User: A phenylalanine just ahead of the glycine tail marks this site on ThiS, a thiamine biosynthesis protein from Thermodesulfobacteriota. What does a nanobody need there?

Target: MRITVNGQPETTTARTIDQLIFGKGLIPERLVVEHNRVVVPQAQWPDSQLQEDDVLELLSFVGGG

Starting nanobody: EVQLVESGGRLVRTGGSLRLSCAASGDISRIRMSGWFRQAPGKEREVVAEINLIYDTPWHADFVKGRFTISRDNAKNTVYLQMNSLKPEDTAVYYCAALVLRPDGNKVVHWGQGTQVTVSS

Predicted complex (target, then binder):
């Protein structure tokens, strides 16, 4: 399925936010996730289904300063 | 605009404890995460700890786990770093950082000016 992550198009086989985050090797405690402009708490990620053309913002300090 | 002011850095002996504070002011409603970073002379800035301000979820780098604890006080808009069992290698300038999601969707990181922590033998 095609989605947009941090403004960049990508293709994923993940079905949930949980699968997407762990598939990227990201540390959940270091992220704030917005799914289609709505903040989604970590506890809800396993039940948060991804759909074609979904927009995700994965917010972290990545890249350092 | 977000402004961050660190305080509490000083000279302590090995094995000592210290608490750093980071007071946030200005347009603070969109801060999503806060963190503590440090930079020793001749080294790159490195992450020490982060806290998710949406659900108060902390994260600590492995080299400080069990010794440092990040926390916050929402009423004071202040984030803390409790540092215990300090070692000479913890000597650095400690910086507070805030990750802000702007209304236009852009991310911005704001930095404080830093506070010096020196751990003597």
């Amino acid at each position: 399925m095609r989605i947009t992550v941090n403004g960049q198009p990508e293709t994923t086989t993940a079905r949930t936010i949980d699968q997407l985050i762990f598939g990227k090797g990201l540390i959940p405690e270091r992220l704030v996730v917005e799914h289609n402009r709505v903040v989604v708490p970590q506890a809800q990620w396993p039940d948060s289904q991804l759909q074609e053309d979904d927009v995700l913002e994965l917010l972290s300090f990545v890249g350092g300063g | 605009e977000v402004q961050l002011v660190e305080s509490g850095g000083r000279l302590v002996r090995t094995g000592g404890s210290l608490r750093l504070s980071c007071a946030a002011s200005g347009d603070i409603s969109r801060i999503r995460m806060s963190g503590w970073f440090r930079q020793a002379p001749g080294k790159e800035r490195e992450v020490v700890a982060e806290i998710n301000l949406i659900y108060d979820t902390p994260w600590h780098a492995d080299f400080v786990k069990g010794r440092f604890t990040i926390s916050r006080d929402n009423a004071k808009n202040t984030v803390y770093l409790q540092m215990n069992s300090l070692k000479p290698e913890d000597t650095a300038v400690y910086y507070c950082a805030a990750l802000v999601l702007r209304p236009d969707g852009n991310k911005v990181v704001h930095w404080g000016q830093g506070t010096q922590v020196t751990v003597s033998s």

Model: The structures and outcomes here are all computed predictions about the interface, not measurements. Each variant is built on and compared with the baseline, the best design so far. Numbering is sequential along each chain.

User: Binder A97, in CDR3, rests against target F61. Briefly, what does A97G do to binding?

Model: No effect is predicted, so the baseline stays. Glycine only grazes F61, suggesting that the alanine methyl contributes little.

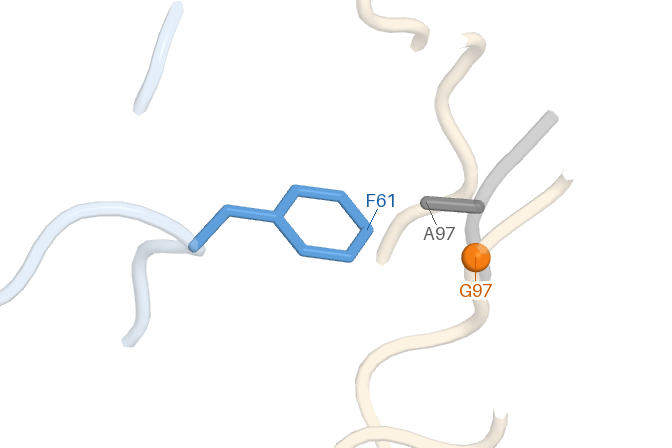
A97G beside target F61, with the old side chain gray, the new orange and the target blue. Each close-up shows one of several predicted models, with close polar atoms joined by dashes; a bond that most other predictions lack is treated as absent in the text.

User: In CDR1, R32 touches target V32 and forms a salt bridge with E34, while G35 grazes target F61. Does R32M/G35Y bind better?

Model: No, predicted binding is far worse, with no reliable pose. Tyrosine may crowd F61, but the two substitutions aren't separated here.

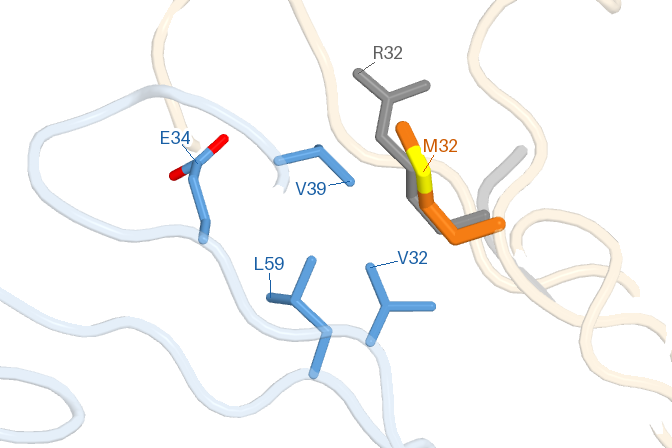
R32M with target V32, E34, V39 and L59.

User: CDR3's L101 lies against target E34 and L59. Which way does L101Y shift affinity?

Model: Neither way, as modelled. Tyrosine keeps L59 and trades E34 for target E57, apparently an even exchange. Leucine stays.

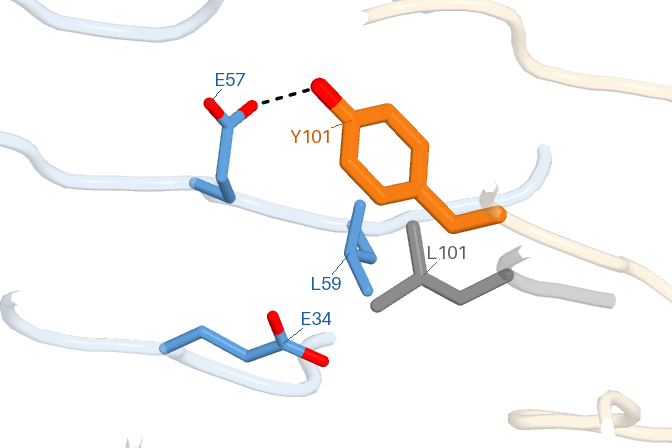
L101Y with target E34, E57 and L59.

User: In CDR2, Y55 touches target P41, and W59 covers target E29 and R30. Is Y55R/W59P favourable or unfavourable?

Model: Unfavourable, by prediction, and the placement is uncertain. Proline removes a broad aromatic surface and may distort the strand, though arginine could contribute too.

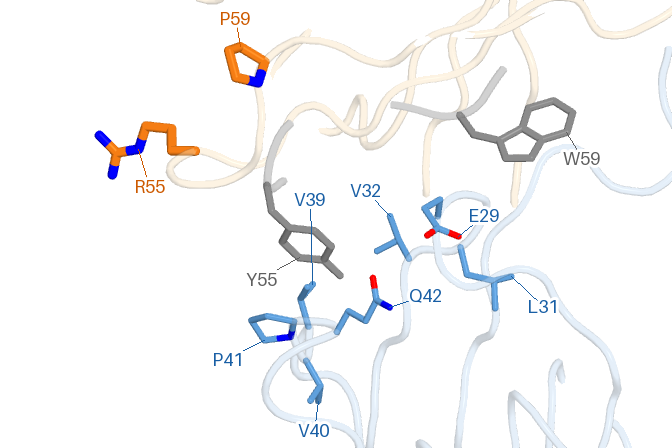
Y55R/W59P laid onto the baseline pose, near target E29, P41 and Q42.

User: Binder M33 contacts target R30, L31, V32 and F61, and Y55 meets target P41. How does M33I/Y55G affect binding?

Model: It improves predicted binding and becomes the baseline. I33 keeps all those contacts but R30. G55 has no steady partner, and binder I54 takes over P41. Removing the ring may let that neighbour settle closer, but neither substitution is tested alone.

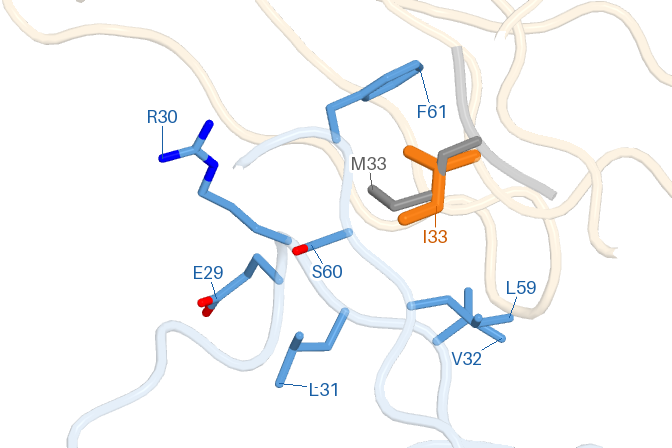
M33I with target R30, L31, V32 and F61.

User: In CDR3, L99 touches target L59, S60 and F61, and V109 also meets F61. Is binding better with L99F/V109T?

Model: No, it is predicted to be worse. Both keep their partners, while binder I33 gains target S60 and binder K107 forms a salt bridge with target E57. These contacts don't explain the decline.

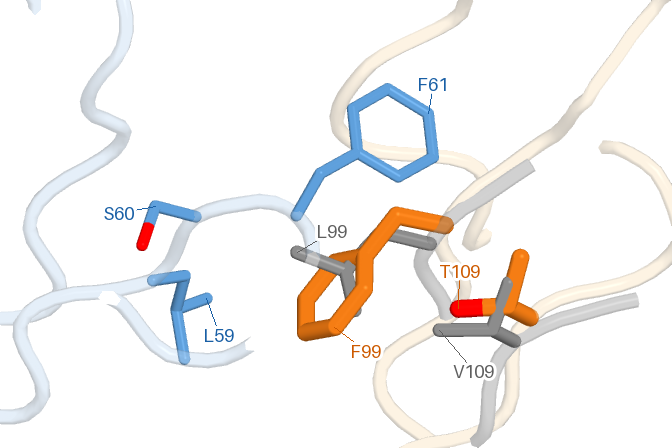
L99F/V109T with target L59, S60 and F61.

User: Binder R32 now touches target V32 and L59 and pairs with E34. Where does R32V move affinity?

Model: Upward, by prediction, and it joins the baseline. The new valine touches only target V32, while binder N52 gains a hydrogen bond to target E29's backbone. A compact nonpolar group may suit this patch better than a flexible charge that is costly to desolvate. With the salt bridge dispensable, G35Y looks the likelier culprit in R32M/G35Y.

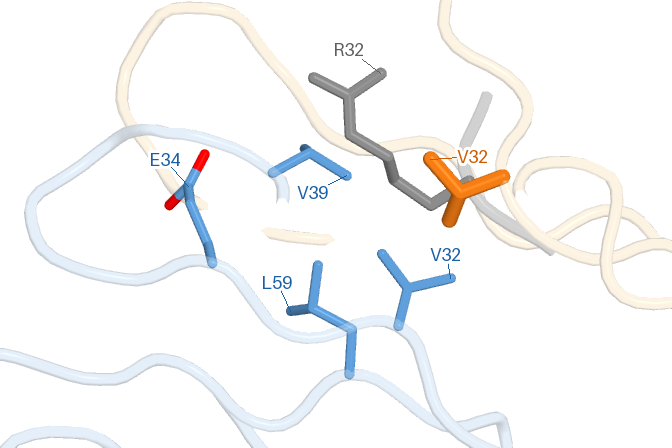
R32V with target V32, E34, V39 and L59.

User: Binder I33 sits against target L31, V32 and F61, and CDR3's P103 skims target R37. Is I33S/P103Q favourable?

Model: It is modelled as unfavourable. Serine keeps only F61, glutamine finds no steady partner, and binder N52 loses its bond to target E29. Small, polar serine probably underfills a hydrophobic space, though its effect isn't isolated.

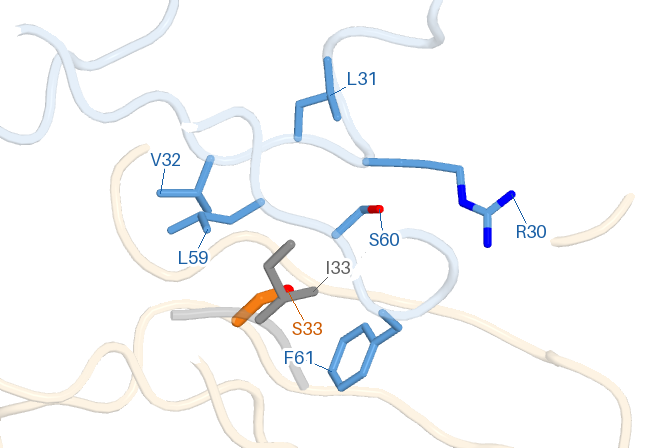
I33S with target L31, V32 and F61.

User: CDR1's S34 hardly reaches target F61, and CDR2's P58 just brushes target E29. What does S34Y/P58Y do?

Model: It improves predicted binding, and both substitutions carry forward. The tyrosines remain just as peripheral, but binder T57 gains a hydrogen bond to target E29's backbone, while I33 loses target L31. The benefit may be indirect, through loop shape.

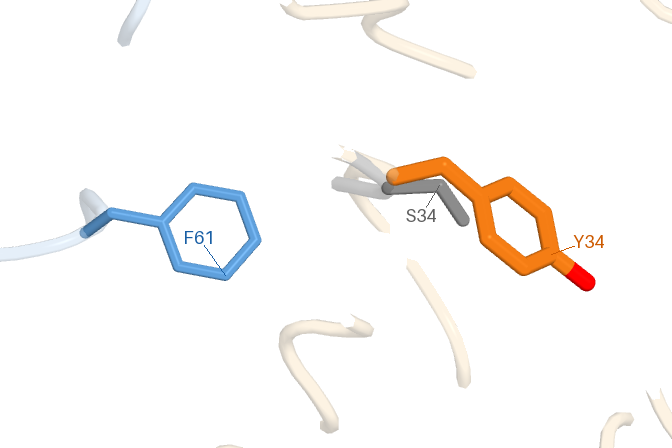
S34Y with target F61.

User: Binder W59 now leans on target R30, and V109 on target F61. Does W59E/V109F bind better?

Model: No, the prediction is much worse and gives no trustworthy pose. Losing tryptophan's cover over R30, crowding F61 with another ring, or both could be responsible.

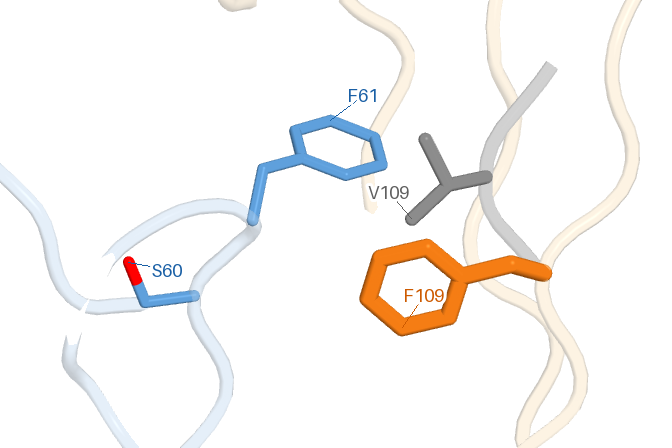
V109F with target S60 and F61.

User: Binder I33 touches target V32 and F61. Which way does the reversion I33M shift affinity?

Model: Neither way, in the prediction, so isoleucine stays. Methionine adds target R30 and binder L101 reaches target E34, but T57 loses its hydrogen bond. Either hydrophobic residue seems to fit, hinting that Y55G mattered in the earlier gain.

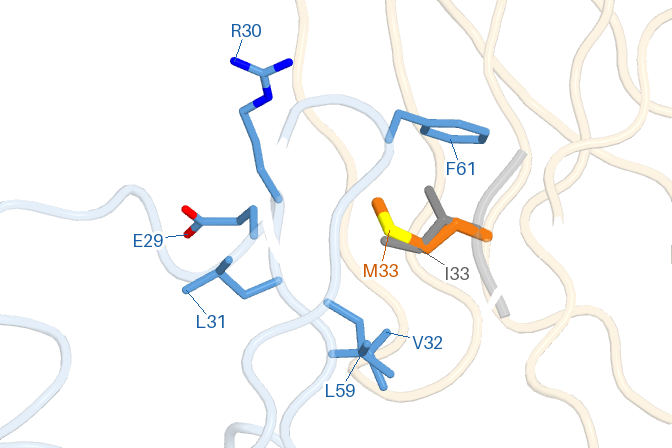
I33M with target R30, V32 and F61.

User: CDR2's E50 contacts target F61 and R30, forming a salt bridge with the latter, and I33 meets target V32 and F61. Is I33Y/E50Y favourable?

Model: It is predicted to be strongly unfavourable, with no dependable pose. The charge partner for R30 is gone, and two large rings probably overfill the space beside F61.

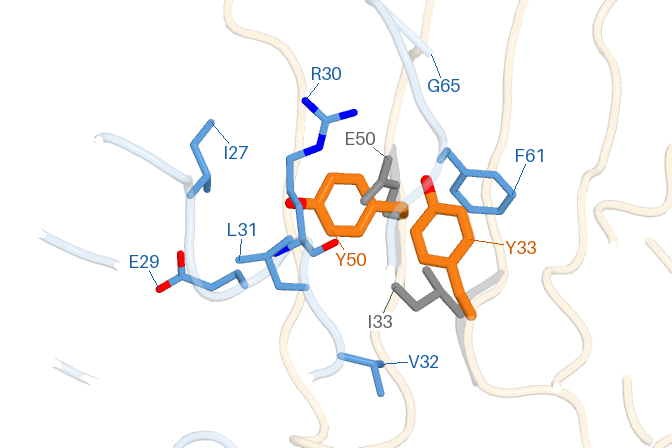
I33Y/E50Y laid onto the baseline pose, near target R30, V32 and F61.

User: Binder N52 hydrogen-bonds to the backbone of target E29 and L31, while L99 spans target L59, S60 and F61. What does N52G/L99N do to binding?

Model: It severely impairs predicted binding and leaves the pose unresolved. Glycine has no side chain for those bonds, and asparagine brings a polar amide to a hydrophobic patch. Either could be costly.

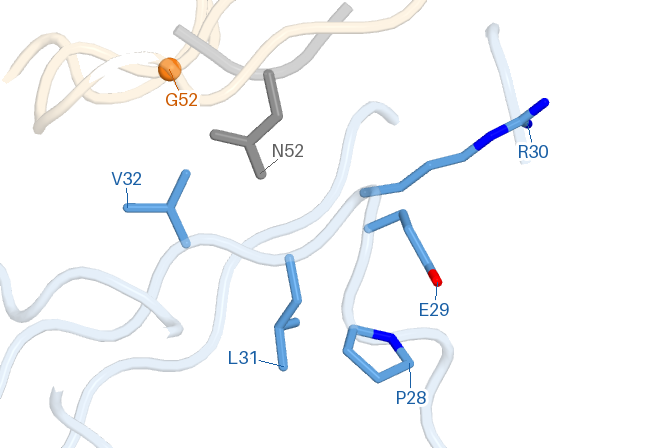
N52G with target E29, R30 and L31.

User: Binder N52 has those same bonds, and CDR3's K107 touches target L59 and hydrogen-bonds to S60's backbone. Is N52L/K107L better?

Model: No, computed binding is worse. L52 contacts target E29 through V32 and L107 keeps L59, but both positions lose their hydrogen bonds, as does binder T57. Binder V32 also leaves target V32. Nonpolar contact apparently cannot replace that bonding network.

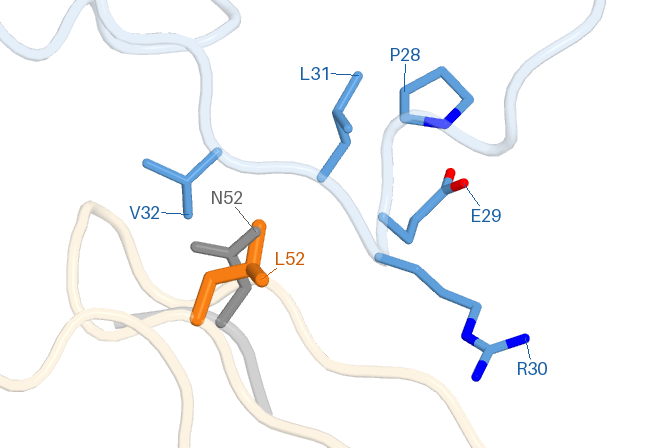
N52L with target E29, R30, L31 and V32.

User: Binder E50 pairs with target R30 and, like V109, borders target F61. Where does E50H/V109L take affinity?

Model: Sharply downward, by prediction, with no convincing placement. Both variants lacking E50 fare very poorly, which points to its salt bridge, although each carries a second substitution.

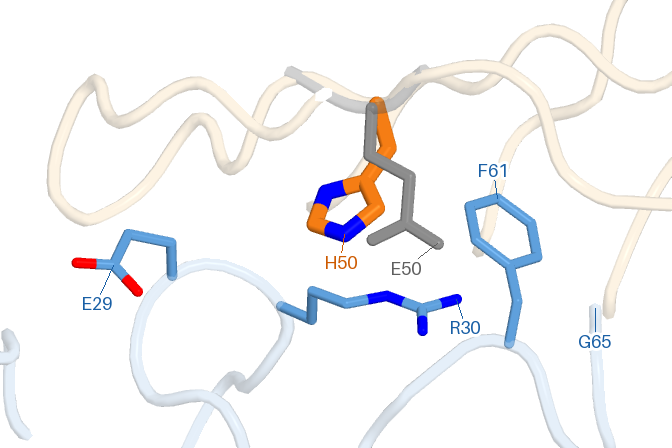
E50H laid onto the baseline pose, near target E29, R30 and F61.

User: CDR3's A98 has only a glancing contact with target F61. Is A98W favourable or unfavourable?

Model: Unfavourable, as modelled. Tryptophan still hardly touches F61, so the contacts offer no explanation. Its bulk might disturb the loop.

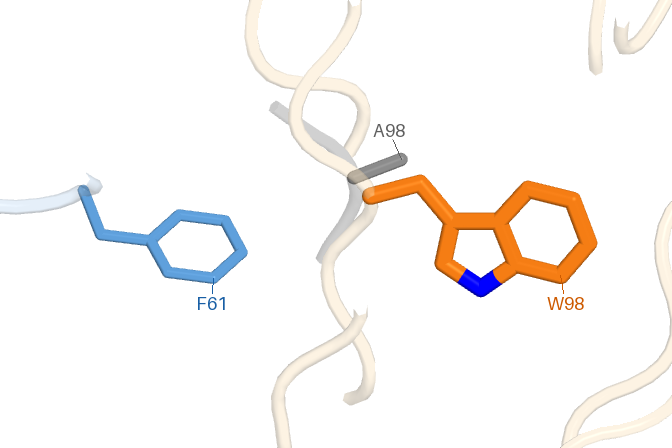
A98W with target F61.

User: Binder K107 engages target L59 and the S60 backbone, and V109 meets target F61. What is the effect of K107Y/V109Q?

Model: Essentially none is predicted, and the baseline stands. Tyrosine keeps L59 but loses the bond. Glutamine keeps F61, touches target V62 and hydrogen-bonds to its backbone, while binder L101 gains target E34. Gains and losses may cancel.

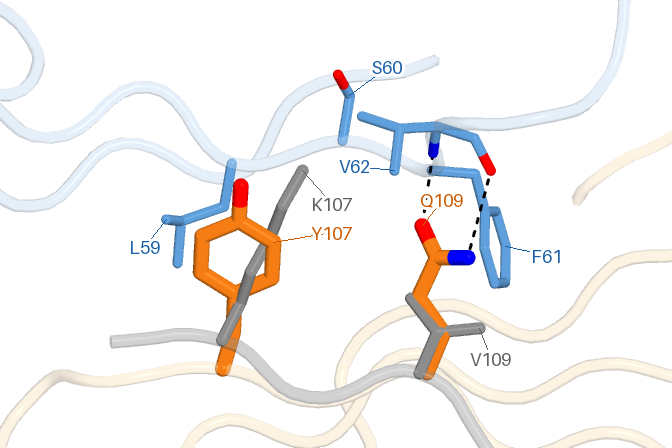
K107Y/V109Q with target L59, S60, F61 and V62.

User: Binder Y58 skims target E29, and K107 holds target L59 and S60. Does Y58T/K107Y bind better?

Model: No, predicted binding is about the same, so neither is kept. T58 stays marginal, Y107 retains only L59, and binder L101 again gains target E34. Neither the ring at 58 nor lysine's hydrogen bond appears essential.

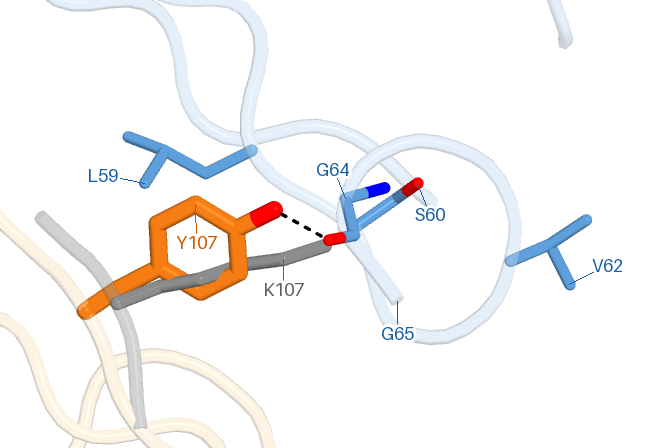
K107Y with target L59, S60 and V62.

User: Binder L99 covers target L59, S60 and F61, while CDR3's G105 brushes target E34, E57 and L59. Which way does L99V/G105R shift affinity?

Model: Neither way, as computed. Valine keeps S60 and F61, and arginine has no stable contact. Binder L101 moves from target L59 to E34 and V39, perhaps compensating as K107 releases target L59 and S60. The baseline holds.

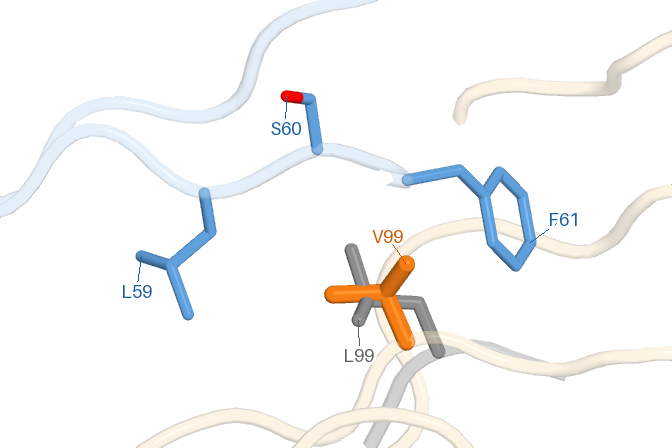
L99V with target L59, S60 and F61.

User: Which design is best overall?

Model: The one carrying R32V/M33I/S34Y/Y55G/P58Y. It is predicted to bind far better than the start, with a confidently modelled interface.

Final nanobody: EVQLVESGGRLVRTGGSLRLSCAASGDISRIVIYGWFRQAPGKEREVVAEINLIGDTYWHADFVKGRFTISRDNAKNTVYLQMNSLKPEDTAVYYCAALVLRPDGNKVVHWGQGTQVTVSS

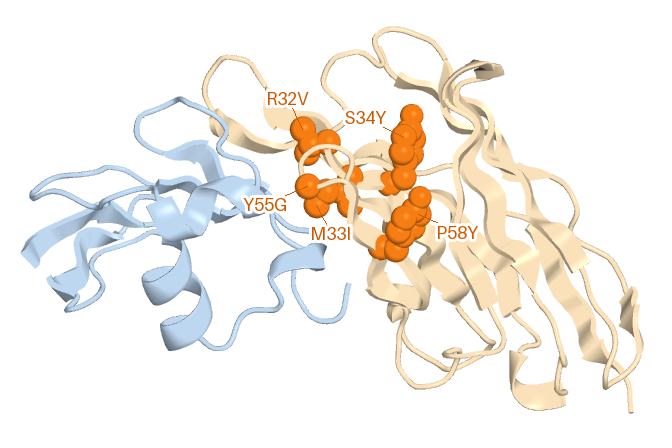
The final complex, with the target pale blue, the binder pale orange and side chains that differ from the start as orange spheres.

User: What does this target want from a binder?

Model: The predictions favour a snug, mostly hydrophobic pocket around target F61, formed by binder I33, framework F37, A97, L99 and V109. Methionine at 33 is tolerated, as are valine at 99 and glutamine at 109 in the combinations tried.

Beside that pocket, they favour glutamate at 50 and tryptophan at 59 against target R30, with N52 and T57 hydrogen-bonding to the neighbouring target backbone. Compact nonpolar residues at binder 32 and 54 suit target V32, and I54 also reaches V39 and P41, perhaps helped by glycine at 55. Binder positions 101 and 107, near target L59, look more permissive.

They disfavour added aromatic bulk at 33, 35, 98, 99 or 109, small polar residues at 33 or 99, and replacing E50, N52 or W59. Apart from A98W, those warnings rest on paired substitutions, so each position's share remains an inference.